Engineer: A glutamate near the target's N-terminus faces a cluster of charged and aromatic nanobody side chains. The target is bacterial uS19, a protein of the small ribosomal subunit.

Target sequence: MAEKEIFVEPKLLKRITNMNEKGEKFLIKTWSRRSSVIQEMVGHTIAVYNGRIHVPVYVTRDMTGHKLGEFAPTRTFRGHGSKSKERSKAQK

Starting nanobody: QLQLVESGGGLVQAGGSMRLSCAASGTIILRTMGWHRQAPGKQRELVAKIRLTKTYYDDSVKGRFTISRDNTKNTVYLQMNSLKVEDTAVYYCAAYDYISDEIKYWGQGTQVTVSS

Structure prediction before any mutation:
Amino acid sequence: MAEKEIFVEPKLLKRITNMNEKGEKFLIKTWSRRSSVIQEMVGHTIAVYNGRIHVPVYVTRDMTGHKLGEFAPTRTFRGHGSKSKERSKAQK
Amino acid sequence: QLQLVESGGGLVQAGGSMRLSCAASGTIILRTMGWHRQAPGKQRELVAKIRLTKTYYDDSVKGRFTISRDNTKNTVYLQMNSLKVEDTAVYYCAAYDYISDEIKYWGQGTQVTVSS
């Protein structure tokens, strides 16, 4: 079976790698919704742009292989009761 | 589908050096890549692996072997120094699955023979 390729935006990859080498956990902002979650991102908080704001996403092991954009939805939920809103799965 | 082709094996005297190359048919930048070896009558064993900036070496080769990569050439190297007769084996290049610890692709192998 063909294997699906994994992409990580080069600036994001470099920043994650540098922080891991230094043991740092500063918030990382990205616009790269298409980047896949890789194991090096686990334990970081990545603020992912959703078209309006950067949604903070705390990365867990279960997220690996998914794209960052999956956790920062672009659609506005309009539900009954007027107070509903979409949020990322992970919050910090 | 990723194809891996090893080269650089051959005969070398103990104490000598040899460099193996593994050319990949596609990008390896986000992969864990490794070298394994299989001596006659033994199981294939991990020798070294590399992912991004991190490397791992089996204790039997630590300080003697160096794994490296050139992402622009999609090539992984194994520099083998201070070779011992015990290093005699077929050396295989391996590409790991992006997510799991499982190996997805193997090369065909290159023979390394260390003579005393």

How do they meet?

Analyst: Every structure and binding effect here is computed, not measured. Numbering is sequential along each chain, with no antibody scheme. That glutamate, target Glu3, forms a salt bridge with binder Arg31 in CDR1 and lies against CDR3. Binder Leu30 covers a hydrophobic patch, while CDR2 reaches target Glu21 and Glu40, both in helices.

Engineer: Does the R31K, Y105N variant outperform the starting nanobody?

Analyst: No, it is predicted to bind far worse. Binder Lys31 keeps the salt bridge to target Glu3, but Asn105 in CDR3 loses the tyrosine's hydrogen bond to it. Binder Tyr98 and Lys104 also lose contact with that glutamate. Neither replacement can be blamed alone. The start remains the parent sequence, which changes only when a trial improves on it.

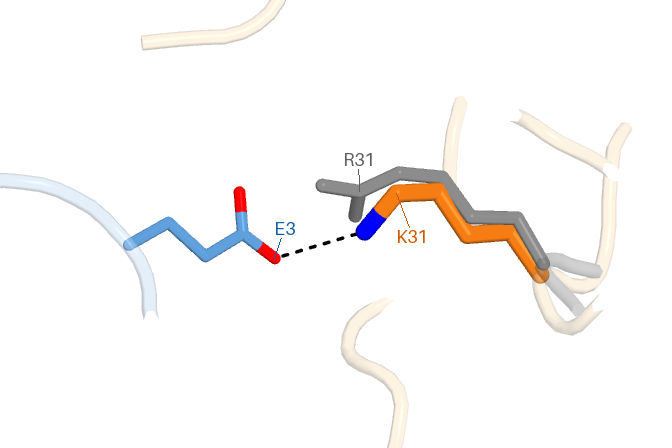
R31K beside target Glu3, with the old side chain gray, the new one orange and target residues blue. These views use one predicted model apiece and draw its polar contacts as dashes; the description keeps to bonds found in a majority of the models.

Engineer: Could L52Y with D97K weaken the interaction?

Analyst: Yes, a large weakening is predicted. In the parent sequence, Leu52 in CDR2 rests against target Leu13 and Glu40, and Asp97 in CDR3 sits near the like-charged target Glu3. The variant cannot be placed reliably, so its contacts offer no explanation.

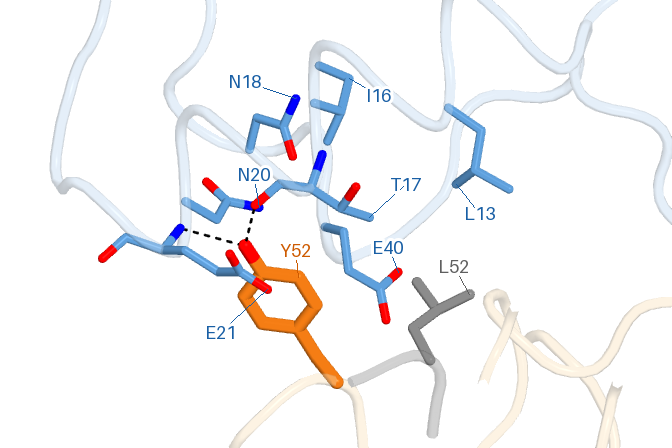
L52Y among target residues including Leu13, Glu21 and Glu40.

Engineer: Is the R51K, Y105K variant a tighter or a looser binder than the parent sequence?

Analyst: Much looser, by prediction. Binder Arg51 in CDR2 normally lies against target Gln39 and forms a salt bridge with Glu40, while binder Tyr105 hydrogen-bonds to target Glu3. Where the lysines would sit is uncertain, and their effects cannot be separated.

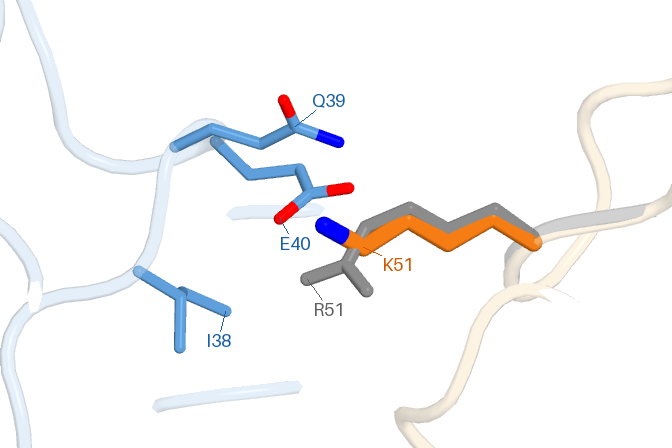
R51K laid onto the parent's pose, near target Ile38, Gln39 and Glu40.

Engineer: What does R31A do to the interaction?

Analyst: It greatly loosens the modelled interaction. Alanine cannot form the salt bridge to target Glu3, and binder Asp97 and Tyr98 no longer sit against that residue. The arginine may help hold it beside CDR3.

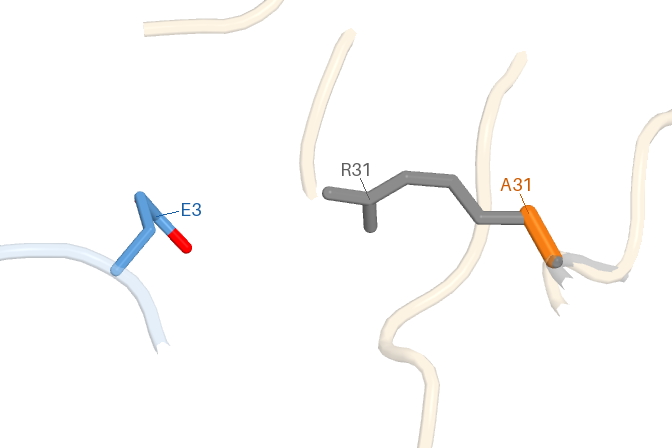
R31A beside target Glu3.

Engineer: Does Y98N outperform the parent sequence?

Analyst: Yes, it is predicted to bind better and is carried forward. In CDR3, Tyr98 touches target Glu3, Glu5 and Ile6. Asn98 gives up Glu5 but adds a backbone hydrogen bond with Glu3 and a hydrogen bond to the backbone of target Lys4. Binder Ile99 also gains contact with target Lys4 and Ile6. A small amide seems to suit this loop's exposed backbone.

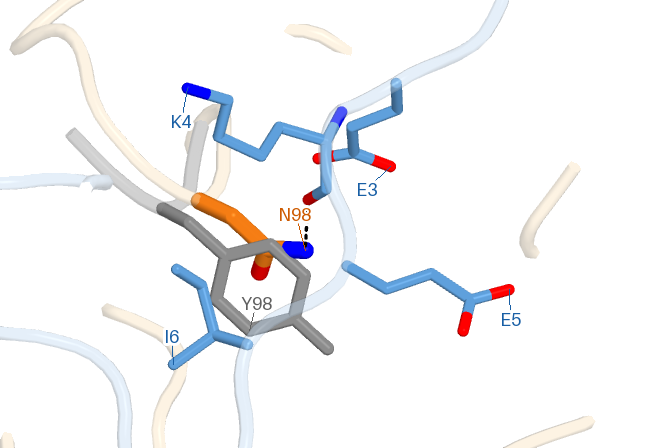
Y98N beside target Glu3, Lys4, Glu5 and Ile6.

Engineer: Could N98R weaken the interaction?

Analyst: Yes, weaker binding is expected. Arginine gains a salt bridge with target Glu5 but loses the hydrogen bond to target Lys4, and binder Leu30 comes away from target Ile6 and Phe7. The new charge pair apparently cannot repay those losses.

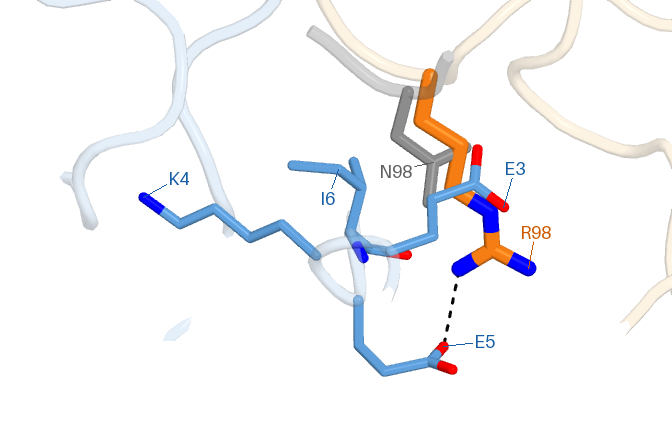
N98R beside target Glu3 through Ile6.

Engineer: Is R31T tighter or looser than the parent sequence?

Analyst: Far looser in the prediction. Threonine makes no lasting contact, so the salt bridge to target Glu3 goes, along with binder Asn98's hold on that residue. Like alanine, it is short and uncharged, which probably explains the loss.

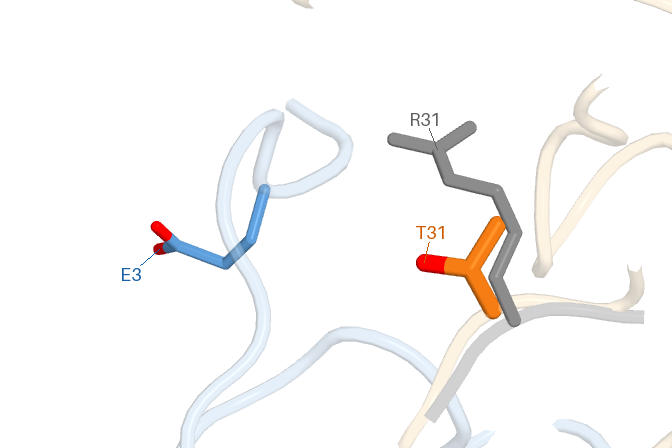
R31T beside target Glu3.

Engineer: Say what R31Y with K54S does to the interaction.

Analyst: The pair is predicted to loosen it sharply, leaving no dependable binding geometry. Tyrosine removes the charge that pairs with target Glu3, whereas binder Lys54 in CDR2 has no stable contact to lose. Position 31 is the likelier cause, though this trial does not isolate it.

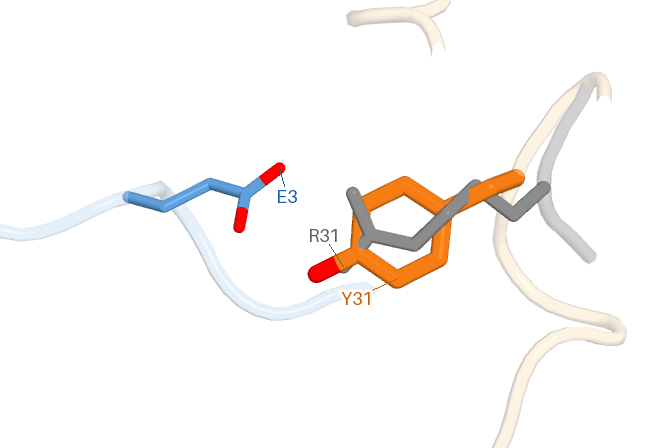
R31Y laid onto the parent's pose, near target Glu3.

Engineer: Does N98E improve on the parent sequence?

Analyst: No, its computed binding is worse. Binder Glu98 still touches target Ile6 but loses the asparagine's hydrogen bonds and brings a negative charge near target Glu3, which probably repels it. Binder Ile99 also loses target Lys4, although binder Thr53 gains a hydrogen bond to target Glu21.

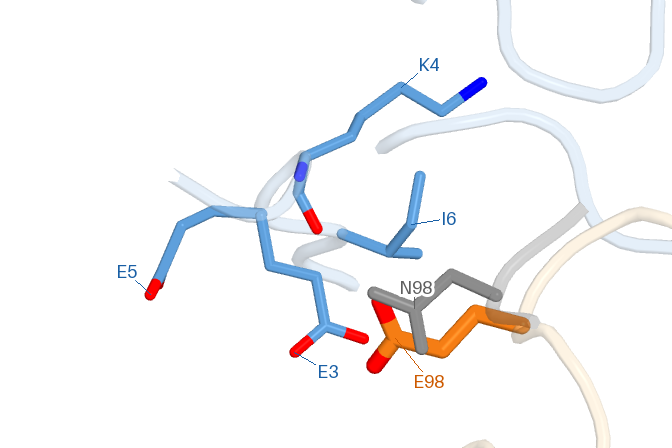
N98E beside target Glu3 through Ile6.

Engineer: Could R51S with D97G weaken the interaction?

Analyst: Yes, severely, according to the prediction. Serine cannot supply binder Arg51's salt bridge to target Glu40. Glycine removes an acid near target Glu3 but may make CDR3 more flexible. With the variant's placement uncertain, either explanation is conjecture.

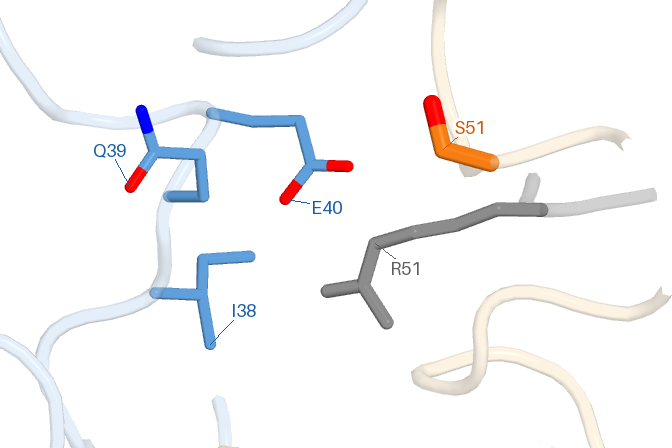
R51S near target Ile38, Gln39 and Glu40.

Engineer: Is the L30M, N98V variant tighter or looser?

Analyst: It is expected to be much looser. Binder Leu30 in CDR1 nestles against target Ile6, Phe7, Val8 and Leu13, and methionine misses Phe7. Binder Val98 loses the hydrogen bond to target Lys4, and binder Tyr105 loses its own to target Glu3. New links from binder Thr53 and Lys104 to target Glu21 and Glu3, respectively, seem not to compensate. Either replacement could be responsible.

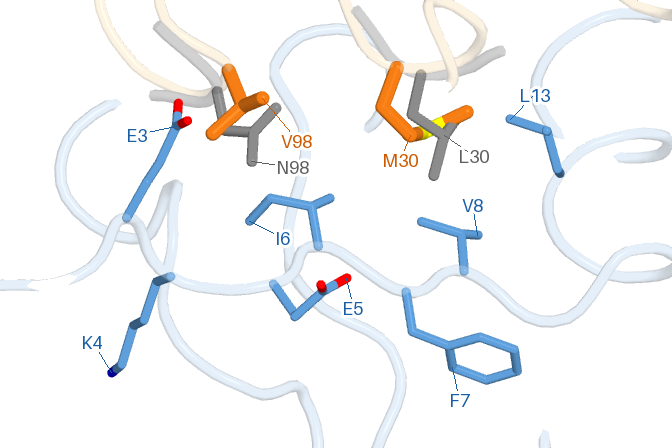
L30M and N98V with target Glu3 through Val8, and Leu13.

Engineer: What does K104R do to the interaction?

Analyst: It tightens the predicted interaction and joins the parent sequence. Arg104 in CDR3 keeps the lysine's contact with target Glu3 and adds a hydrogen bond to the backbone of target Met1, plausibly through its longer reach. Binder Tyr105 also settles against Glu3.

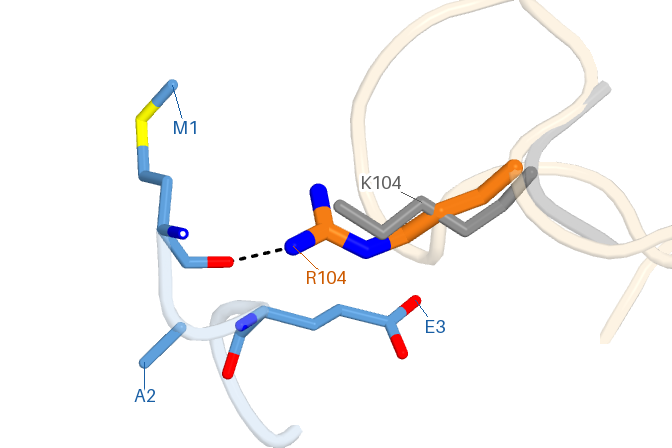
K104R beside target Met1, Ala2 and Glu3.

Engineer: Does D97K with I99F outperform that parent sequence?

Analyst: Yes, it is modelled to bind better, and both replacements are kept. Binder Lys97 lies against target Glu3, putting an opposite charge where a like one sat. Binder Ile99 touches only target Lys4, whereas the larger Phe99 also reaches Ile6, Ser36 and Gly65. Binder Arg104 loses its Glu3 contact. Charge, packing or both could explain the gain.

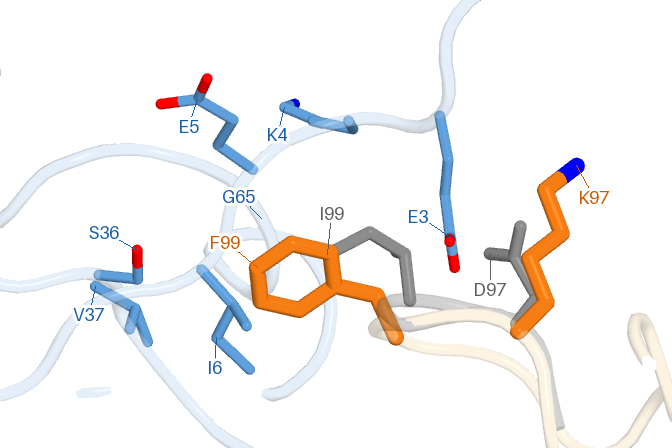
D97K and I99F with target residues including Glu3, Lys4, Ile6, Ser36 and Gly65.

Engineer: Could R51K alone weaken the interaction?

Analyst: Yes, predicted binding falls steeply, and no trustworthy arrangement emerges. Lysine keeps the charge, so the fit against target Gln39 and Glu40 probably depends on arginine's reach or its flat, hydrogen-bonding guanidinium group.

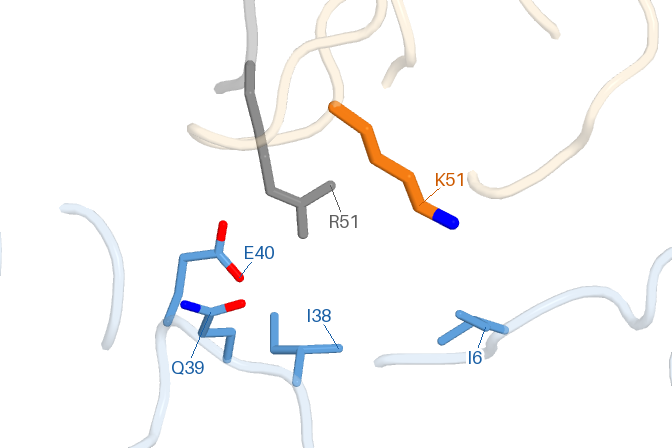
R51K near target Ile6, Ile38, Gln39 and Glu40.

Engineer: Is N98D tighter or looser than the parent sequence?

Analyst: Much looser, as modelled. Aspartate has nearly asparagine's shape, but its side chain cannot donate a hydrogen bond to the backbone of target Lys4 and probably repels target Glu3. Binder Phe99 trades target Lys4 and Ser36 for Thr64, and binder Arg104 releases target Met1.

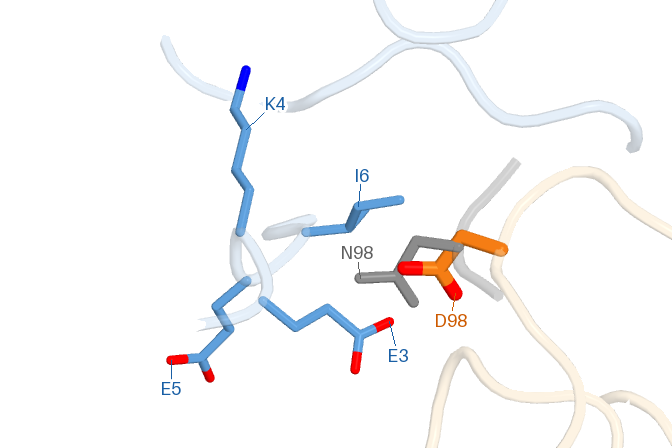
N98D beside target Glu3 through Ile6.

Engineer: Say what F99K does to the interaction.

Analyst: It is predicted to loosen it greatly. A flexible, charged chain replaces the ring spanning target Lys4, Ile6, Ser36 and Gly65. Lost packing is a plausible cause, but the variant's position is too uncertain to confirm it.

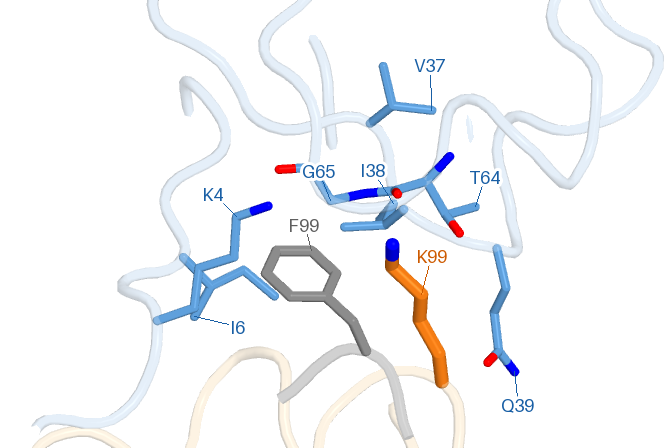
F99K laid onto the parent's pose, near target Lys4, Ile6, Thr64 and Gly65.

Engineer: Does F99I outperform the parent sequence?

Analyst: No, its expected binding is far worse. Binder Ile99 retains only target Ile6. Binder Arg104 loses its bond to target Met1, and binder Tyr105 its packing against target Glu3. Because Lys97 stays in the binder, this reversal isolates phenylalanine's value in this sequence and suggests that hydrophobicity alone is insufficient.

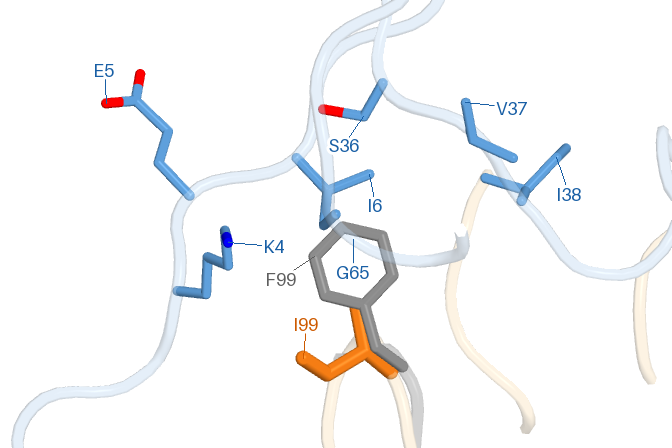
F99I among target residues including Lys4, Ile6, Ser36 and Gly65.

Engineer: Which design is best overall?

Analyst: The one carrying D97K, Y98N, I99F and K104R, all in CDR3. It is predicted to bind far better than the start, with a confidently modelled interface.

Its sequence: QLQLVESGGGLVQAGGSMRLSCAASGTIILRTMGWHRQAPGKQRELVAKIRLTKTYYDDSVKGRFTISRDNTKNTVYLQMNSLKVEDTAVYYCAAYKNFSDEIRYWGQGTQVTVSS

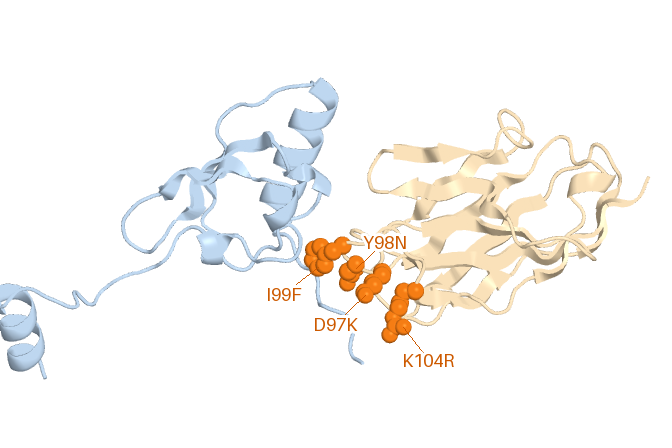
The whole final complex, with the target pale blue, the binder pale orange and side chains that differ from the start as orange spheres.

Engineer: What does this target want from a binder?

Analyst: The predictions favor arginines at binder positions 31 and 51, paired with target Glu3 and Glu40. Along the target's N-terminal loop, they favor a small neutral amide at binder position 98, an aromatic ring at 99 and arginine at 104. The best design also has Leu30 and Leu52 for hydrophobic packing, Thr53 and Tyr105 for hydrogen bonds, and Lys97 beside target Glu3, though no trial changes any of these alone.

They argue against short neutral residues at binder position 31, acids or bulky side chains at 98, and lysine or isoleucine in place of Phe99. Even conservative replacements such as R51K and N98D carry a large predicted cost, so this site appears to need particular hydrogen-bonding groups as well as complementary charge and shape.